Designing a minibinder for a Bacillus cereus group 3D domain-containing protein

The starting design is a 69-residue helical minibinder that lays its second helix across a surface made mostly of loops on the target, a 3D domain-containing protein from the Bacillus cereus group.

Target sequence: MAKAKEEERAREIAKAKEEERAKEVSKNNIQSAKRELTVVATAYTADPSENGTYGGRVLTAMGHDLTANPNMRIIAVDPKVIPLGSKVWVEGYGEAIAGDTGSAIKGNRIDVLMGSKSKAMNWGRKTVKVKIL

Starting design: SVEALMRNERFMDALLIKTRAVDRMKNAGASVDDMVAYILRNLSEEQIEVMYELYDDPRLHRALRRARQ

Backbone model:
Amino acid sequence: MAKAKEEERAREIAKAKEEERAKEVSKNNIQSAKRELTVVATAYTADPSENGTYGGRVLTAMGHDLTANPNMRIIAVDPKVIPLGSKVWVEGYGEAIAGDTGSAIKGNRIDVLMGSKSKAMNWGRKTVKVKIL
Amino acid sequence: SVEALMRNERFMDALLIKTRAVDRMKNAGASVDDMVAYILRNLSEEQIEVMYELYDDPRLHRALRRARQ
């Protein structure tokens, strides 16, 4: 009883310390970002109604399978503005990979992947900062 | 005009879903012929004209123009 209770508390403390360290690492990466820009950001999902049904999978430009990974932290970008493969921080979204594109995603415009249509609708359309890490 | 259509949010919202479907076909390795067939079946003439301004794929443009005439 006492040993199991002590072990549970130790796990909770270790988890909290790990979470705090991850937040500090993320904060340091954002502070050292090499480039910042302001973009209009909308949101999309992996749903077939938004992506069509060709091949039964929704694949990004870099080959990520969004059907299998609908909550992936990935954004669509204009590769002439944000190189594909870039690690980014997006205000209000967090750290992500610039791993997707779209024929309508040009210039200082991005599209952020959300796991559901309701989350995408709640994001809406807004102007945000993006930092290329 | 194409420019006026591009300022119409409702028109552009409807078009963006269709262009994303074409983008997914391309990402999955669909042939240009398959992409053209989808476009001709699913997009209006006005949507196709705007798509030329948004999509910068010369092979697709040439194939689509050839198939329309």
């Amino acid at each position: 009883m006492a040993k199991a209770k002590e072990e549970e508390r130790a796990r909770e403390i270790a988890k909290a310390k790990e979470e705090e360290r991850a937040k500090e690492v993320s904060k340091n990466n954002i502070q050292s970002a090499k480039r910042e820009l302001t973009v209009v950001a909308t949101a999309y999902t992996a749903d077939p109604s938004e992506n069509g049904t060709y091949g039964g999978r929704v694949l990004t430009a870099m080959g990520h399978d969004l059907t299998a990974n609908p909550n992936m932290r990935i954004i669509a970008v204009d590769p002439k503005v944000i190189p594909l493969g870039s690690k980014v921080w997006v205000e209000g979204y967090g750290e992500a990979i610039a791993g997707d594109t779209g024929s309508a995603i040009k210039g200082n415009r991005i599209d952020v992947l959300m796991g559901s249509k309701s989350k995408a609708m709640n994001w809406g359309r807004k102007t945000v900062k993006v930092k290329i890490l | 005009s194409v420019e006026a259509l591009m300022r119409n949010e409702r028109f552009m919202d409807a078009l963006l879903i269709k262009t994303r479907a074409v983008d997914r076909m391309k990402n999955a390795g669909a042939s240009v012929d398959d992409m053209v067939a989808y476009i001709l079946r699913n997009l209006s003439e006005e949507q196709i004209e705007v798509m030329y301004e948004l999509y910068d794929d010369p092979r697709l443009h040439r194939a689509l123009r050839r198939a329309r005439q």

Binder R20 forms salt bridges with target E50 and D111, and binder R24 with target D100. Binder R24 and N27 hydrogen-bond to the backbone of target L59, and binder D23 to target S103. On either side, binder L16 rests on target A104, while binder M25, A28 and A30 gather around target Y54.

All structures and binding effects here come from computation, not experiment. Each step alters the reference, meaning the best design so far, and is compared with it. Changes always name binder residues.

Step 1. Q: Is N27Q+L54D likely to improve, impair or maintain binding? A: It likely impairs it. Binder N27 hydrogen-bonds to the backbone of target L59 and touches T60, while binder L54 only grazes target S103 and K106. Glutamine may be too long for that bond, but the variant cannot be placed reliably, and either change could be responsible.

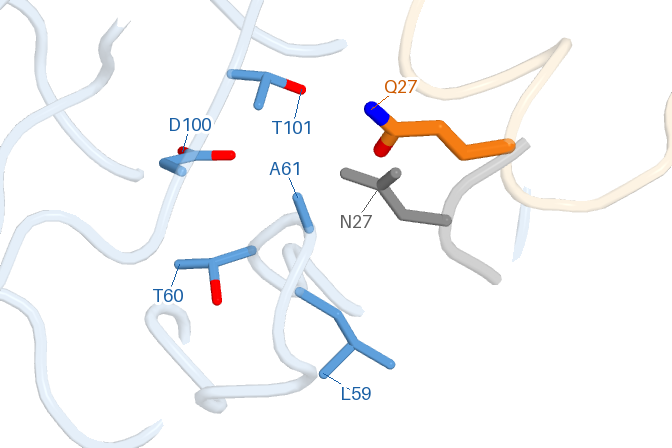
N27Q beside target L59, T60 and A61, with the old side chain gray, the new one orange and target residues blue. Each close-up shows one of several predicted models, with close polar atoms joined by dashes; the discussion ignores those that don't recur across predictions.

Step 2. Q: Is I17E+R24Y good or bad news for binding? A: Bad news: predicted binding suffers greatly, and no dependable pose emerges. Binder I17 lies against target E50, where glutamate would plausibly be repelled. Tyrosine, meanwhile, lacks the positive charge that pairs binder R24 with target D100.

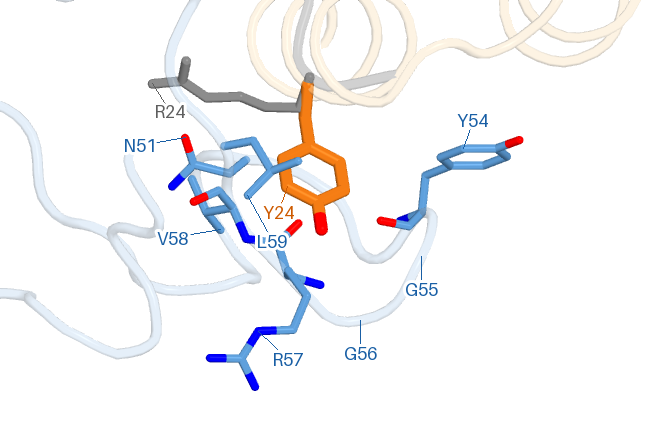
R24Y laid onto the reference pose, near target N51, Y54, V58 and L59.

Step 3. Q: Hypothetically, would M51L+Y55M make this binder worse or better? A: Better, by prediction, and both changes enter the reference. Binder position 51 has no steady target contact before or after, and binder M55 only brushes target S103, where tyrosine makes firmer contact. Binder D23 now nestles against S103, so the changes may help the main helix settle, though neither is tested alone.

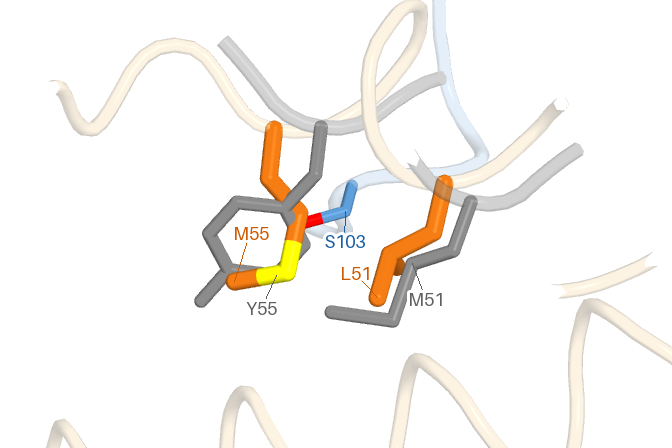
M51L+Y55M, shown with target S103.

Step 4. Q: Does L16D+R24P+L54F raise binding? A: It doesn't; it sharply lowers predicted binding, leaving the pose uncertain. In the reference, binder L16 covers target A104 and I105, and binder L54 meets target S103, A104 and K106. Aspartate would bring charge to a nonpolar patch, while proline removes the R24 salt bridge and may distort the binder's helix.

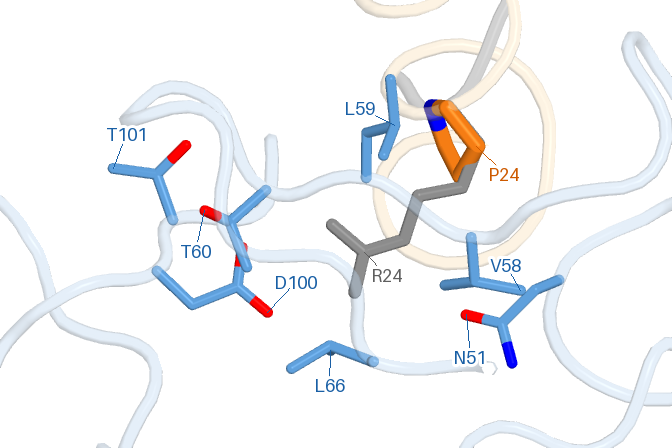
R24P laid onto the reference pose, near target N51, V58, L59 and D100.

Step 5. Q: Would you expect R20F+N27Y+A28W to improve, impair or maintain binding? A: It likely impairs it severely, with no convincing placement on the target. Phenylalanine cannot replace the salt bridges from binder R20 to target E50 and D111. The other new rings may crowd target L59, T60 and Y54, where the smaller binder N27 and A28 fit.

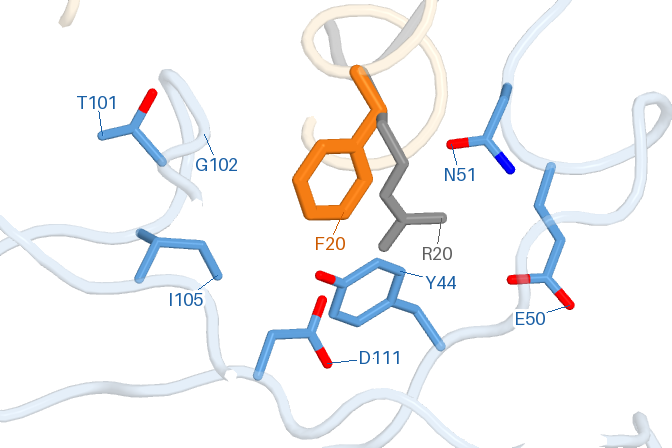
R20F laid onto the reference pose, near target Y44, E50 and D111.

Step 6. Q: Is R20Q+R24K+M25G good or bad news? A: Bad news: modelled binding falls steeply, and the pose is unresolved. Glutamine removes the charge of binder R20. Lysine keeps that of R24 but lacks arginine's broad hydrogen-bonding group, which may be needed among target N51, L59 and D100. Glycine leaves no side chain to meet target Y54.

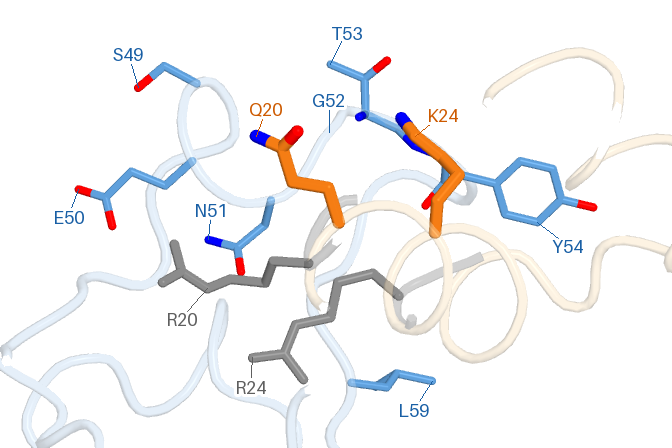
R20Q+R24K laid onto the reference pose, near target E50, N51 and L59.

Step 7. Q: Would E9R+R24E make binding worse or better? A: Far worse, as computed, with no trustworthy pose. Binder E9 pairs with target R125, and binder R24 with target D100. Reversing both charges probably turns attraction into repulsion.

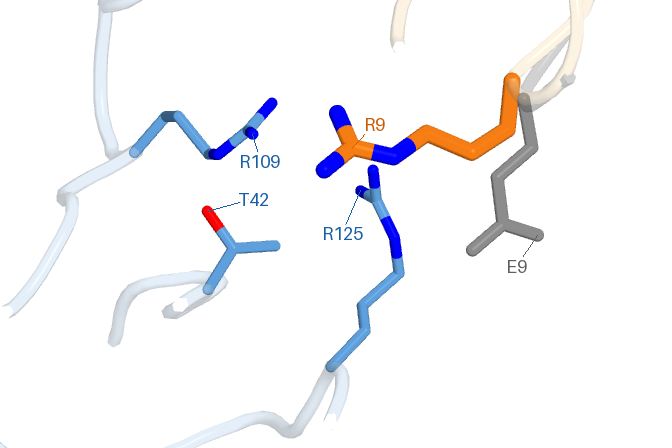
E9R laid onto the reference pose, near target T42, R109 and R125.

Step 8. Q: Does A21H+M55E raise binding? A: It doesn't; predicted binding is about flat, and the reference stays. Binder H21 presses on target N51 and G52, which alanine only skims, and hydrogen-bonds to the target S49 backbone. Binder E55 bonds to target S103, binder T19 touches it, and binder D56 pairs with target K80 and K106. Losses may offset these gains: binder I17 leaves target E50, binder R20 loses its bond to the E50 backbone, and binder L54 leaves S103.

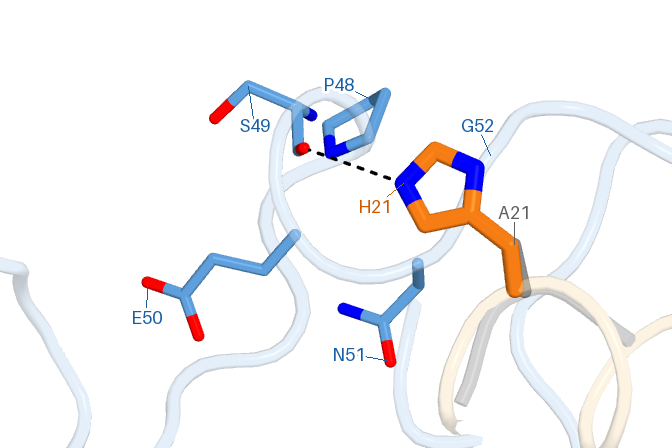
A21H beside target S49, N51 and G52.

Step 9. Q: Is A37D+D56P likely to improve, impair or maintain binding? A: It likely maintains it, and neither change is kept. Neither position steadily touches the target in the reference or the variant, which may explain the tolerance. Binder L54 loses contact with target S103 at no evident cost.

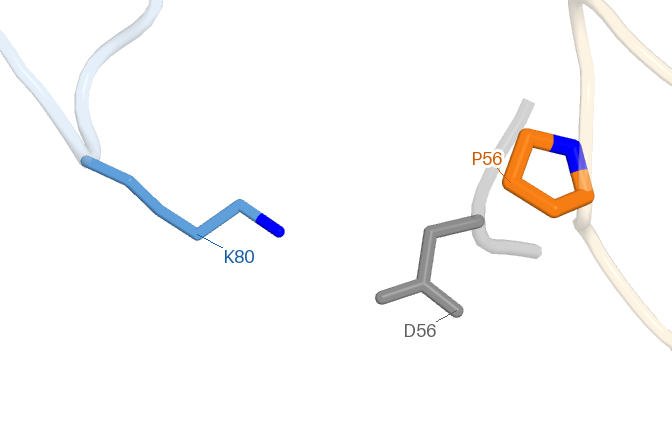
D56P, shown with target K80.

Step 10. Q: Is D13S+M25L+N27T good or bad news for binding? A: Bad news: predicted binding suffers heavily, and the binder finds no reliable position. Serine cannot keep the salt bridge from binder D13 to target R125. Threonine, branched and less suited to helices, may miss the bond from binder N27 to target L59. The effect of leucine beside target Y54 cannot be separated out.

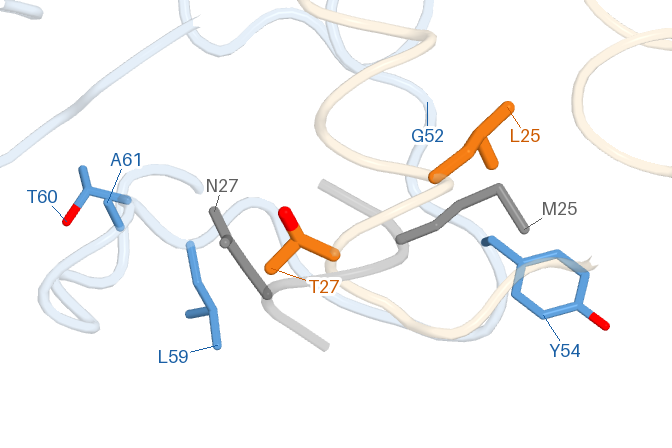
M25L+N27T beside target Y54, L59 and T60.

Step 11. Q: Hypothetically, would L16Y+M25L+L54A make binding worse or better? A: Worse, in the model. Binder L25 still meets target Y54, but binder Y16 keeps only target A104, losing I105. Binder A54 gives up target A104 and K106 and scarcely reaches S103, and binder D23 sits less snugly on target G102 and S103. A looser fit along this loop is a plausible cause.

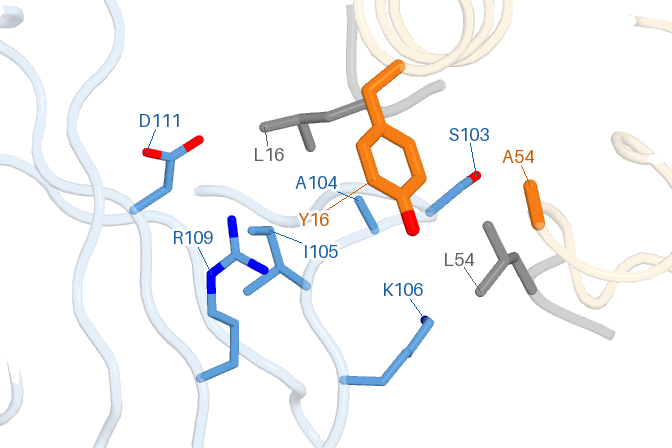
L16Y+L54A beside target S103, A104, I105 and K106.

Step 12. Q: Does D13E+L54V raise binding? A: It doesn't; computed binding is roughly level, so the reference stands. Binder E13 loses the salt bridge to target R125, binder V54 keeps target S103 but loses A104 and K106, and binder D23 slips off target G102. These particular contacts appear dispensable here.

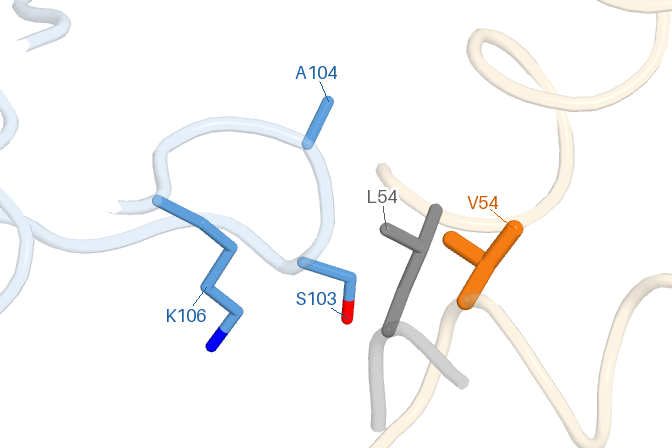
L54V beside target S103, A104 and K106.

Step 13. Q: Would you expect R24Q+N27F to improve, impair or maintain binding? A: It likely impairs it. Binder Q24 still touches target N51 and V58 and bonds to the L59 backbone, but loses the N51 hydrogen bond and D100 salt bridge. Binder F27 extends to target A61 while forfeiting its own bond to L59. Binder R20 trades its links to target E50 and D111 for a hydrogen bond to N51. Added surface contact apparently cannot repay the lost polar pairings.

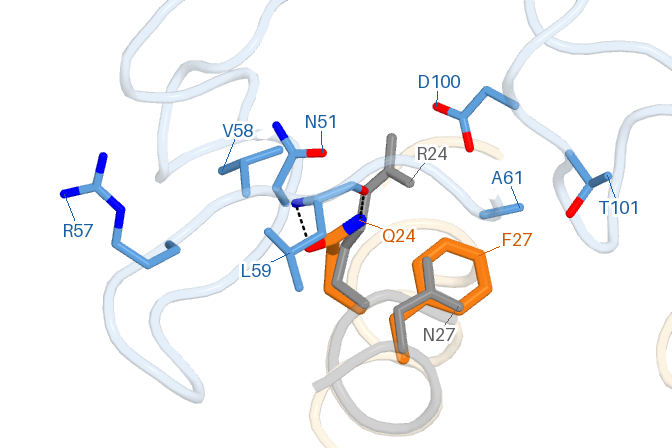
R24Q+N27F beside target N51, V58, L59, A61 and D100.

Step 14. Q: Is A21P+E46R+P58D good or bad news? A: Good news: predicted binding rises greatly, and all three changes enter the reference. Binder P21 sits against target N51 more firmly than alanine, while binder positions 46 and 58 still lack steady contacts. Binder M12 and L15 now reach target A104, and binder D13 pairs with target R109. Binder I17 leaves target E50, binder R20 loses its bond to that residue's backbone, and binder L54 leaves target S103. Proline may bend the helix into a closer fit, but no single change can take the credit.

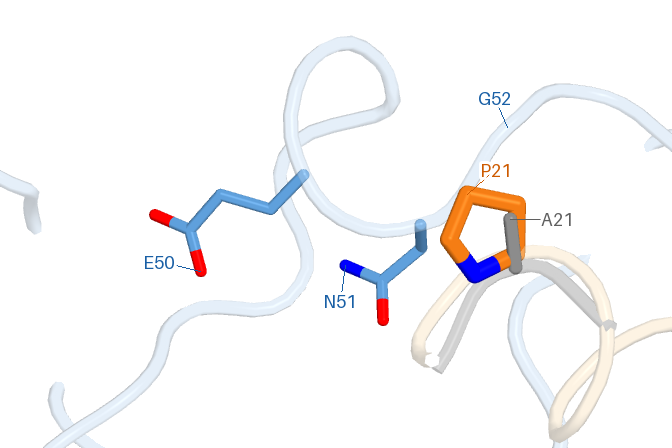
A21P beside target E50, N51 and G52.

Step 15. Q: Would R24Y+N27L make binding worse or better? A: Far worse, by prediction, with no credible pose. Binder R24 and N27 both hydrogen-bond to the target L59 backbone. Leucine's side chain cannot do so, and tyrosine cannot form a salt bridge with target D100, so this polar anchor probably gives way.

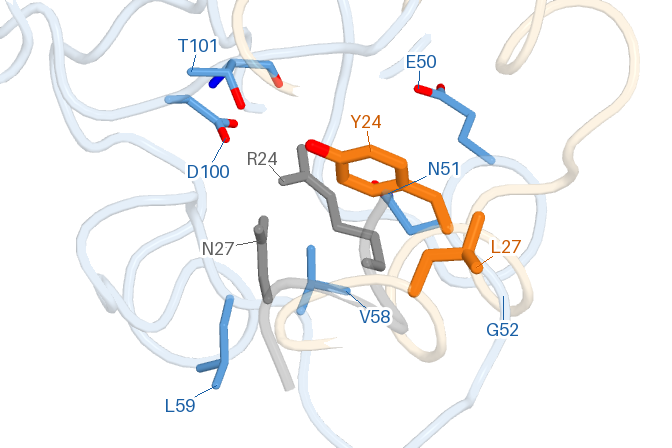
R24Y+N27L laid onto the reference pose, near target N51, L59 and D100.

Step 16. Q: Does R24F+A30F raise binding? A: It doesn't; it greatly lowers modelled binding. Binder F30 meets target Y54, as alanine does. Binder F24 still leans on target N51 and V58 but loses arginine's hydrogen bonds and salt bridge. Binder M12 and L15 also leave target A104, and binder R20 leaves N51. Filling the space at position 24 seems insufficient, though A30F may share the blame.

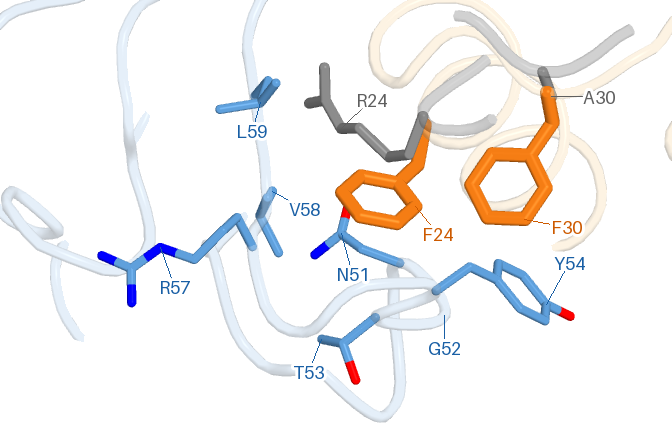
R24F+A30F beside target N51, Y54 and V58.

The best design comes from step 14. It carries A21P+E46R+M51L+Y55M+P58D and is predicted to bind far better than the start, with a confidently modelled interface.

Final design: SVEALMRNERFMDALLIKTRPVDRMKNAGASVDDMVAYILRNLSERQIEVLYELMDDDRLHRALRRARQ

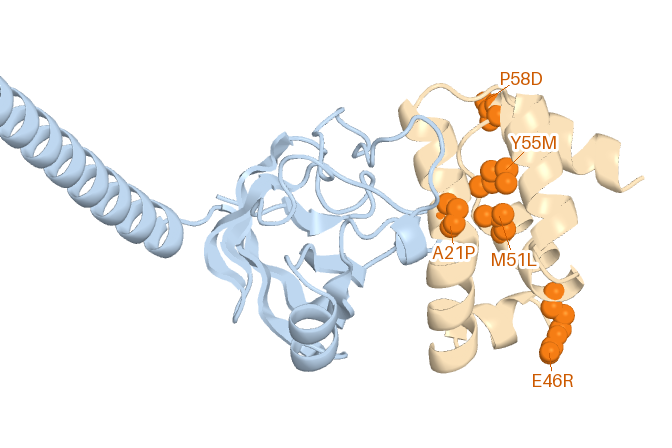
The final complex, with the target pale blue, the binder pale orange and side chains that differ from the start as orange spheres.

For this target, the predictions favor a helix with a polar center. They favor arginine at binder position 24, engaging target N51, L59 and D100, and at position 20, facing target D111, alongside short hydrogen-bonding side chains: binder D23 for target S103 and binder N27 for the target L59 backbone. Every variant replacing R20, R24 or N27 fares worse, although each includes other changes.

Around that center, the favored design puts nonpolar binder M12, L15 and L16 on the target A104 and I105 patch, and binder M25, A28 and A30 around target Y54. Acidic binder E9, D13 and D56 meet the target's basic edges at R125, R109, K80 and K106, though the bridges from D13 and D56 seem less critical. The predicted gains come from combined changes at or beyond the interface margin, including P21, that leave the central side chains in place. The predictions argue against reversing paired charges, putting charge on the nonpolar patch, or trading the central polar residues for aromatic bulk.